The target is an SDR family oxidoreductase from the Bacteroidota/Chlorobiota group: MFKDKIAIVTGGTGALGRVIVNHFAAQGMKVYVPVRSMPEFMKVFEQTDETEFRGLPRRYGLPCDATNETDVKEFCDNVVKQEKRIDYLVNTVGGYHPKRNVIDTDRELIEKQLLLNFYTTFFFTKHTLTYFKMSNFGRVVSIGAKPAVETTAGKFAYSFSKMGVVNLMQTLAAEHKDDNITFNSIIPSVIDTPANRESMQNQDFSKWVTPREIAEKCLFLMGNVAKSYSGNVIKMYGNV

The starting binder is a nanobody: EVQLVESGGGLVQAGGSLRLSCVASGITIGDKILAWYRQPPGNERDWVATIMPSGTHYADSVKGRFTVSRDNAKNTLYLQMNSLEPEDTATYYCWDIGKKIWGQGTLVTVSS

A model of the two together, with the target as the first chain:
Amino acid sequence: MFKDKIAIVTGGTGALGRVIVNHFAAQGMKVYVPVRSMPEFMKVFEQTDETEFRGLPRRYGLPCDATNETDVKEFCDNVVKQEKRIDYLVNTVGGYHPKRNVIDTDRELIEKQLLLNFYTTFFFTKHTLTYFKMSNFGRVVSIGAKPAVETTAGKFAYSFSKMGVVNLMQTLAAEHKDDNITFNSIIPSVIDTPANRESMQNQDFSKWVTPREIAEKCLFLMGNVAKSYSGNVIKMYGNV
Amino acid sequence: EVQLVESGGGLVQAGGSLRLSCVASGITIGDKILAWYRQPPGNERDWVATIMPSGTHYADSVKGRFTVSRDNAKNTLYLQMNSLEPEDTATYYCWDIGKKIWGQGTLVTVSS
């Protein structure tokens, strides 16, 4: 029962995000994707006819810099102006850094990781929440990272920024316990993507979690069957 | 039935200007998200600009030279193209982002 529901998927041209976008569109959702590169959006999605519901376009790319709060607010306001509501938010924007021990970590690396991994999620969640409160309906899923909950050496700036995402979801779940608005985190291990396969060529890829598995869990969390499921930290580690 | 009809193309010297029009029927363009695209000869379609109620975003290649505007009374979207370069030669299309509808477009040829 997802036909004509309005979703925003941040990072929607990325290796995980595009799978979520296509999976949601196949359910009949209208999926809005904030993008810094319209050419990239067109390249990723224009050639994927099999995911369009009944021949109608279900994937909408709009220019937006997710690291700029004004851009994010305008994006969300424009989606509501076009569609009259927002129902679902999936936050997938993020990025990793090469191994760096704490003693070698400078302030700039921490700030860059916070901006990319935390503030992008914070801005979209904050500016969609306004509309979720007006409709008394919303479903938010944010993609975390295993180091955010199971700390490892050499990943402090990344782990710290992703811990913020988990905390934000749990805090909002507590604040909205009496509202029909849910906030959950999915914590993947290594996601099976072409980029990860290239950078980790000596590993057993069959142990990794797939983008499709994550997309299916996102869909579950958007549905009415998950209405009582908020504040959860859902580990999806595959066999890792 | 939604229709978008582009006009105003033609042959122009480098450095010149043209204004393209896109007349809409079947929708009211007032608060819609609309876009301009172009297709250079023998190439894939490129994004030019997106106009939203909050403002307009432009491709880097046209920023500062092209301006999008709308006239709600005429249900028309405009593309003002200044300082034209030979690389701007293309068929130009307007597009309603909520619909998958492309018109015939209007050809702009920029000679050196």
């Amino acid at each position: 029962m997802f036909k004509d529901k309005i979703a925003i998927v941040t990072g929607g041209t990325g290796a995980l995000g595009r799978v979520i976008v296509n999976h949601f569109a196949a359910q009949g959702m209208k999926v809005y994707v904030p993008v810094r590169s319209m050419p990239e959006f067109m390249k990723v999605f224009e050639q994927t006819d099999e995911t369009e519901f009944r021949g109608l376009p279900r994937r909408y790319g709009l220019p937006c810099d997710a690291t700029n709060e004004t851009d994010v607010k305008e994006f969300c306001d424009n989606v509501v102006k076009q569609e009259k509501r927002i129902d679902y938010l999936v936050n997938t924007v993020g990025g990793y850094h090469p191994k760096r021990n704490v003693i070698d970590t400078d302030r700039e690396l921490i700030e860059k990781q916070l901006l990319l991994n935390f503030y992008t999620t914070f801005f979209f969640t904050k500016h969609t929440l306004t509309y979720f409160k007006m409709s008394n309906f919303g479903r938010v899923v944010s993609i975390g990272a295993k180091p955010a909950v199971e700390t490892t050496a050499g990943k402090f700036a990344y782990s710290f920024s992703k811990m913020g995402v988990v905390n934000l979801m749990q805090t909002l779940a507590a604040e909205h316990k009496d509202d029909n608005i849910t906030f959950n985190s999915i914590i993947p291990s290594v996601i099976d993507t072409p980029a990860n396969r290239e950078s980790m060529q000596n590993q057993d890829f069959s142990k990794w979690v797939t983008p499709r598995e994550i997309a299916e869990k996102c869909l579950f969390l958007m549905g009415n069957v998950a209405k009582s499921y908020s504040g959860n930290v859902i580990k999806m580690y595959g066999n890792v | 039935e939604v229709q978008l009809v582009e006009s105003g193309g033609g042959l122009v010297q480098a450095g010149g200007s043209l204004r393209l029009s896109c007349v809409a029927s079947g929708i009211t363009i007032g608060d819609k998200i609309l876009a301009w695209y172009r297709q250079p000869p023998g190439n894939e379609r490129d994004w030019v600009a997106t106009i939203m109620p909050s403002g307009t975003h432009y491709a880097d290649s046209v920023k500062g030279r092209f301006t999008v505007s709308r006239d709600n009374a005429k249900n028309t979207l405009y593309l003002q193209m200044n300082s034209l370069e030979p690389e701007d030669t293309a068929t130009y299309y307007c597009w309603d982002i909520g619909k998958k509808i492309w018109g015939q477009g209007t050809l702009v040829t920029v000679s050196s």

The site centres on a target strand, Arg59 to Pro63, with one helix presenting Met38 and Met42 and another presenting Glu74, Asn78, Lys81 and Gln82. The binder's framework covers the methionines, while its CDR loops meet the strand and the polar helix. Numbering is sequential along each chain, without an antibody scheme. No binder here was made or assayed; structures and outcomes are all predictions.

## Round 1

What follows from swapping binder leucine 34 to methionine and lysine 99 to arginine? Leu34 has no lasting target contact, and Lys99 only grazes target Pro57.

The pair is predicted to improve binding and becomes the incumbent, the design on which further swaps are made. Met34 stays clear of the target, Arg99 still grazes Pro57, and binder Lys100 loses its salt bridge to target Asp49. These contacts do not explain the gain.

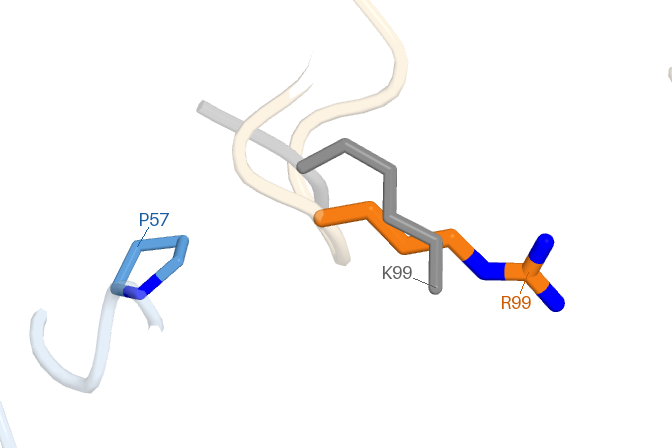
Lysine 99 to arginine beside target Pro57, with the old side chain gray, the new one orange and the target blue. These views use one predicted model apiece and draw its polar contacts as dashes; the text follows the consensus of the predictions, so the two can differ.

## Round 2

Binder Ile97, in CDR3, rests on target Leu62. What does isoleucine 97 to phenylalanine do?

Predicted affinity is lower. The ring touches target Tyr32, Tyr60 and Leu62, and binder Gly98 gains a backbone hydrogen bond to Tyr60. The extra bulk may fit awkwardly despite touching more.

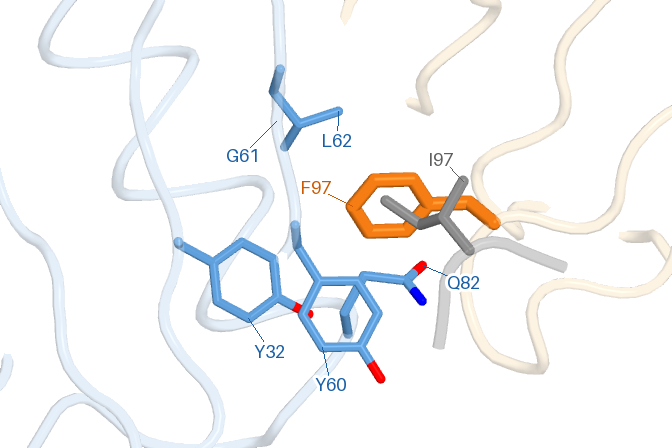
Isoleucine 97 to phenylalanine among target Tyr32, Tyr60 and Leu62.

## Round 3

How does isoleucine 97 to methionine fare at that same contact with target Leu62?

This variant is expected to be a weaker binder. Methionine also reaches target Tyr32, Tyr60 and Leu62, while binder Ile33 loses its backbone hydrogen bond to target Gln82. Reaching toward Tyr32 may unsettle neighbouring contacts.

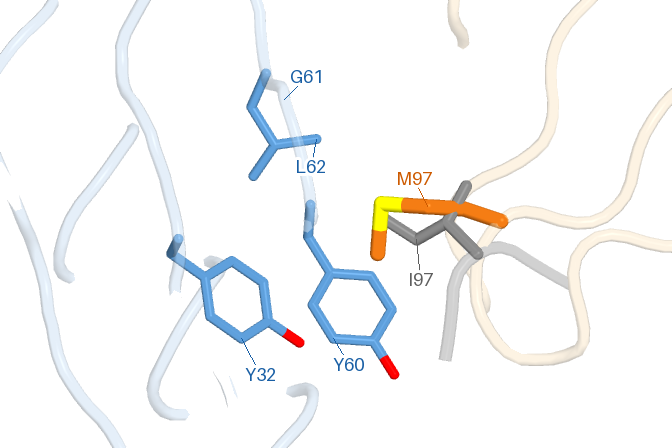
Isoleucine 97 to methionine among target Tyr32, Tyr60 and Leu62.

## Round 4

What about isoleucine 97 to glycine with arginine 99 to asparagine? The old residues lean on target Leu62 and brush target Pro57, respectively.

The pair is predicted to impair binding severely, and no reliable bound arrangement emerges. Glycine may leave Leu62 uncovered and loosen CDR3, though either swap could contribute.

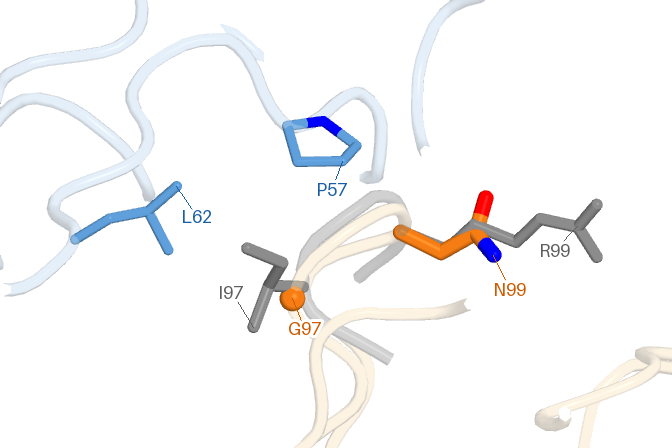
Isoleucine 97 to glycine and arginine 99 to asparagine, with target Pro57 and Leu62.

## Round 5

Binder Ser54, in CDR2, touches target Glu74 and hydrogen-bonds to Asn78; binder Gly98 skims target Tyr60 and Gln82. What comes of serine 54 to glycine plus glycine 98 to isoleucine?

Predicted affinity is far lower. Gly54 bonds to Asn78 through its backbone, and Ile98 meets target Tyr32 and Tyr60. Binder Gly55 and His57 gain hydrogen bonds to Glu74, and the backbone bond to Gln82 passes from binder Ile33 to Asp31. The loops may be settling less favourably.

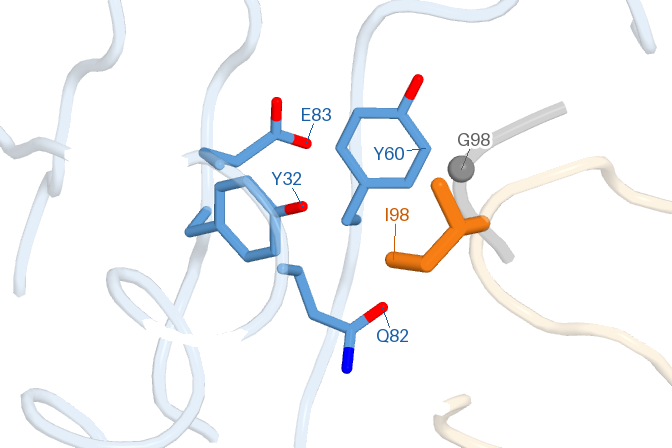
Glycine 98 to isoleucine near target Tyr32, Tyr60 and Gln82.

## Round 6

How does CDR2 take methionine 52 to glutamine and proline 53 to aspartate? Met52 lies against target Leu62 and Asn78, and Pro53 against target Lys81.

The variant is predicted to bind much more weakly and cannot be placed with confidence. Making both nonpolar side chains polar plausibly raises the cost of burying them.

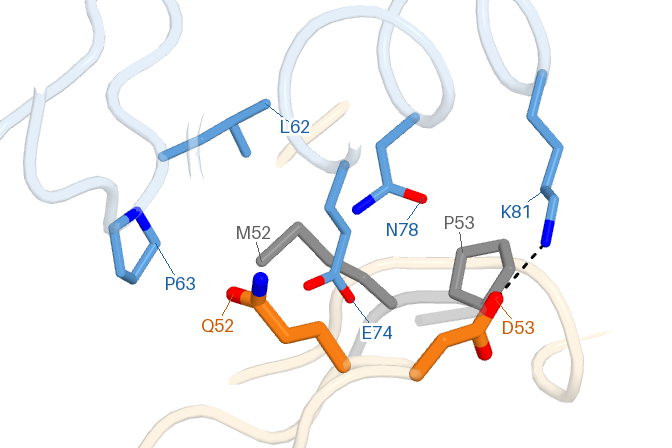
Methionine 52 to glutamine and proline 53 to aspartate, with target Leu62, Asn78 and Lys81.

## Round 7

Binder His57, in CDR2, sits against target Pro63. What is the effect of histidine 57 to leucine?

The swap is predicted to be highly damaging, leaving no dependable model of the complex. With acidic target residues nearby, this position may need a side chain that donates hydrogen bonds.

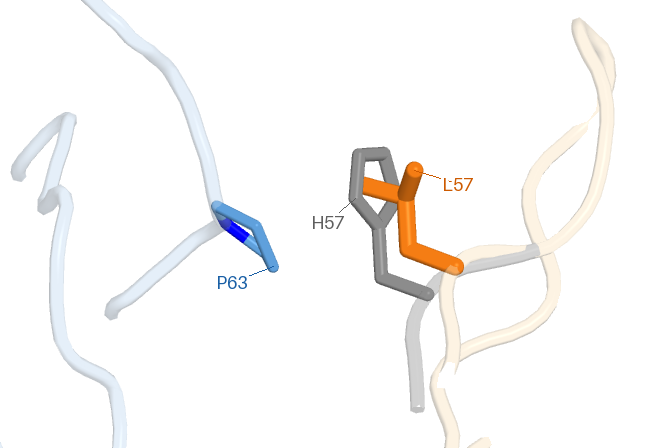
Histidine 57 to leucine beside target Pro63.

## Round 8

What happens with serine 54 to arginine and isoleucine 97 to threonine? Ser54 engages target Glu74 and Asn78, and Ile97 covers target Leu62.

The pair is predicted to be tolerated, with little change, so the incumbent stays. Arg54 touches target Asp77 and bonds to Asn78 through its backbone, but approaches positively charged target Lys73. Thr97 makes only glancing contact, and binder Met52 leaves Leu62. Gains and losses may cancel.

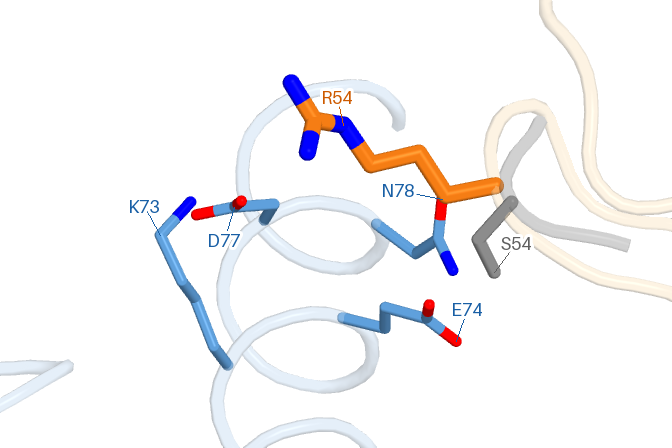
Serine 54 to arginine near target Lys73, Glu74, Asp77 and Asn78.

## Round 9

Binder Ile33, in CDR1, touches target Leu62 and Asn78 and makes a backbone bond to Gln82; binder Asp96 has no steady target partner. What do isoleucine 33 to valine and aspartate 96 to phenylalanine yield?

A much weaker binder is expected. Val33 touches only Gln82, and Phe96 finds no lasting contact. The shorter side chain may uncover Leu62, or the new ring may distort CDR3.

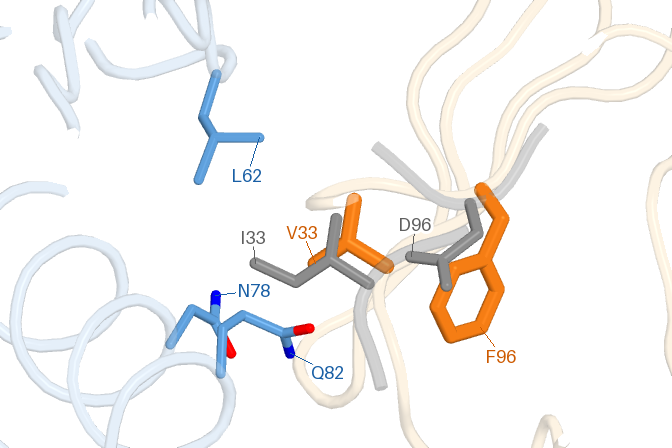
Isoleucine 33 to valine and aspartate 96 to phenylalanine, with target Leu62, Asn78 and Gln82.

## Round 10

How do histidine 57 to serine and lysine 100 to leucine fare? The old residues rest on target Pro63 and Pro57, respectively.

Predicted affinity is far lower, and the binder's placement is uncertain. Serine may be too short to replace histidine, and leucine lacks lysine's charge, but their effects cannot be separated.

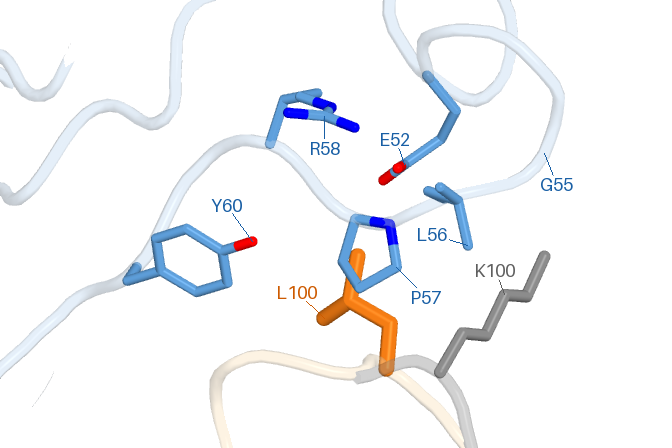
Lysine 100 to leucine near target Glu52, Pro57 and Tyr60, with the variant overlaid on the incumbent's pose.

## Round 11

Binder Ile33 contacts target Leu62, Asn78 and Gln82, while binder Ser54 contacts target Glu74 and Asn78. What follows from isoleucine 33 to tyrosine with serine 54 to alanine?

The pair is predicted to impair binding greatly, and no trustworthy pose results. Tyrosine may crowd the space beside Leu62, although alanine's share is unknown.

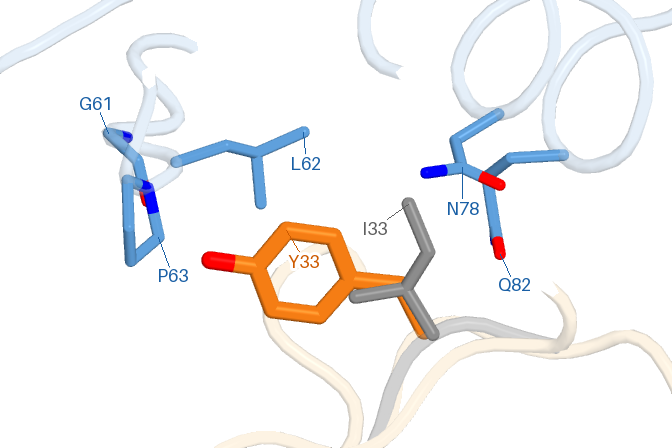
Isoleucine 33 to tyrosine near target Leu62, Asn78 and Gln82, with the variant overlaid on the incumbent's pose.

## Round 12

What about methionine 52 to leucine and glycine 98 to leucine? Met52 presses on target Leu62 and Asn78, and Gly98 grazes target Tyr60 and Gln82.

The variant is predicted to bind far more weakly. Leu98 meets target Tyr32, Tyr60 and Gln82, but Leu52 scarcely reaches its partners and binder Ile97 leaves Leu62. As in round 5, the Gln82 bond shifts from binder Ile33 to Asp31, suggesting that bulk at 98 displaces the loops.

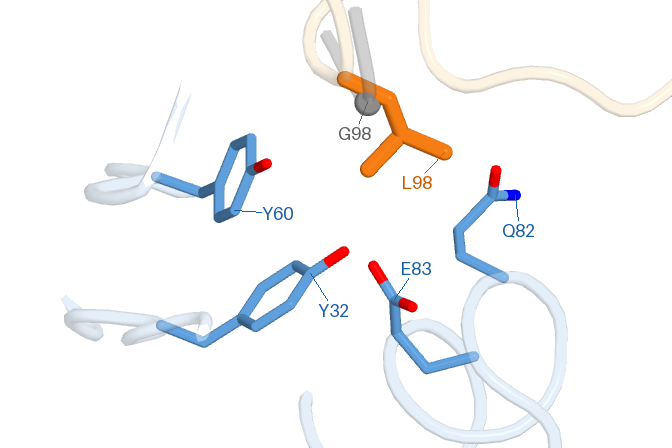
Glycine 98 to leucine near target Tyr32, Tyr60 and Gln82.

## Round 13

Binder Thr50, in CDR2, lightly touches target Leu62 and Pro63, and binder Ile97 rests on Leu62. What comes of threonine 50 to alanine plus isoleucine 97 to glutamate?

Together they are predicted to be very damaging, with no convincing bound structure. Alanine may remove support for CDR2, or glutamate may fit poorly in this combination.

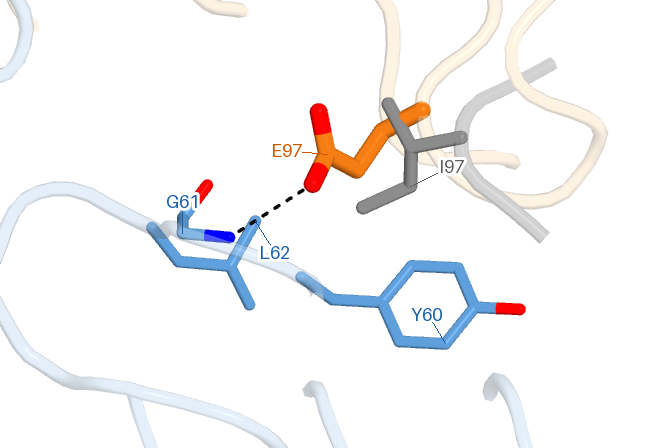
Isoleucine 97 to glutamate beside target Tyr60, Gly61 and Leu62.

## Round 14

What does proline 53 to glycine do alongside isoleucine 97 to glutamate? Pro53 leans on target Lys81, and Ile97 on target Leu62.

This design is predicted to bind more tightly and becomes the incumbent. Gly53 makes a backbone hydrogen bond to target Asn78, and Glu97 lies along target Tyr60 and Leu62. Binder Met52 gains target Pro63 and binder His57 bonds to target Glu74, while binder Ser54 releases Glu74 and Asn78. Glycine may let CDR2 resettle. Neither swap is isolated, but glutamate's effect appears to depend on its companions.

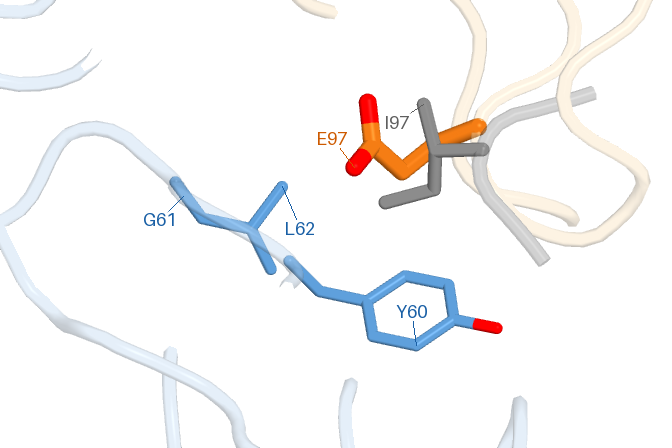
Isoleucine 97 to glutamate with target Tyr60, Gly61 and Leu62.

## Round 15

Binder His57 now touches target Pro63 and hydrogen-bonds to Glu74. How does histidine 57 to lysine fare?

The swap is predicted to be advantageous and is carried forward. Lys57 keeps Pro63 and forms salt bridges with target Asp71 and Glu74, a charge match that probably explains the gain. Elsewhere, binder Trp47 gains target Pro39, binder Ser54 makes a backbone bond to target Asn78, and binder Met52 leaves target Leu62 and Pro63. The Gln82 bond again moves to binder Asp31, so that shift need not be harmful.

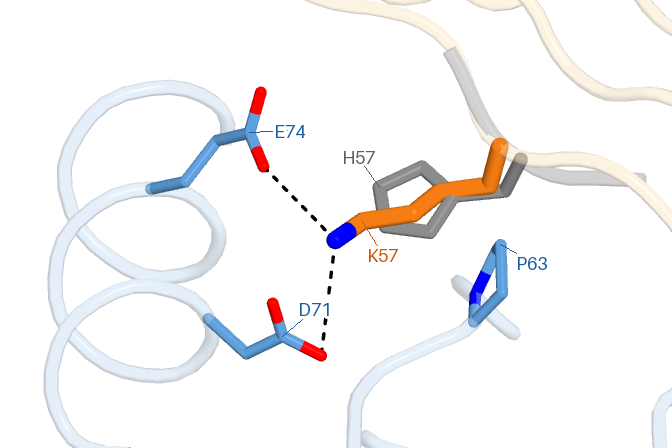
Histidine 57 to lysine near target Pro63, Asp71 and Glu74.

## Round 16

What happens with isoleucine 33 to threonine and serine 54 to tyrosine? Ile33 touches target Leu62 and Gln82, and the Ser54 backbone bonds to target Asn78.

Predicted affinity is about unchanged, and the incumbent stands. Thr33 keeps only Leu62, while Tyr54 retains the bond and spreads over target Asp77, Asn78 and Lys81. Binder Asp31 gains a salt bridge to Lys81, and binder Met52 regains Leu62. These additions may merely offset the smaller contact at 33.

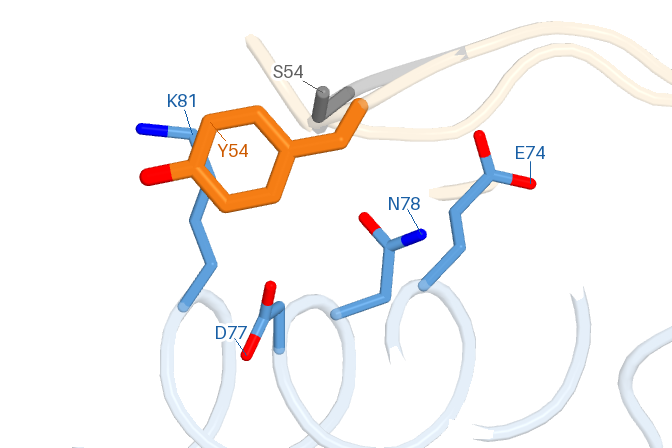
Serine 54 to tyrosine near target Glu74, Asp77, Asn78 and Lys81.

## The resulting design

The best design, from round 15, carries Met34, Gly53, Lys57, Glu97 and Arg99 and is predicted to bind far more tightly than the start: EVQLVESGGGLVQAGGSLRLSCVASGITIGDKIMAWYRQPPGNERDWVATIMGSGTKYADSVKGRFTVSRDNAKNTLYLQMNSLEPEDTATYYCWDEGRKIWGQGTLVTVSS

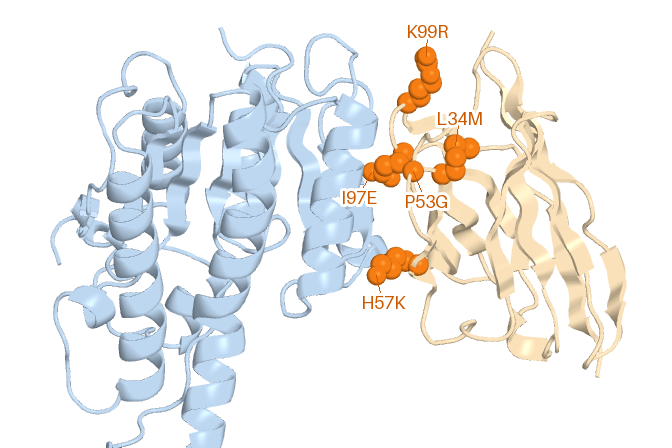
The whole final complex, with the target pale blue, the binder pale orange and the changed side chains as orange spheres.

The predictions favor a binder that covers the target's nonpolar patches and complements its polar helix. Binder Tyr37, Trp95 and Trp102 rest on target Met42, and binder Trp47 on target Met38, Pro39 and Pro63, though these aromatics are never varied. Binder Glu97 and Lys100 lie on target Tyr60 and hydrogen-bond to the target backbone at Gly61 and Arg59, respectively.

The clearest predicted preference is a long, positive side chain at binder position 57, facing target Asp71 and Glu74. Paired swaps more tentatively favor a medium, branched residue at 33, threonine at 50, methionine at 52 and glycine at 53 and 98, while 54 accepts large side chains. The predictions disfavor leucine at 57 and bulky nonpolar residues at 97 or 98 that reach target Tyr32, even when they add contacts.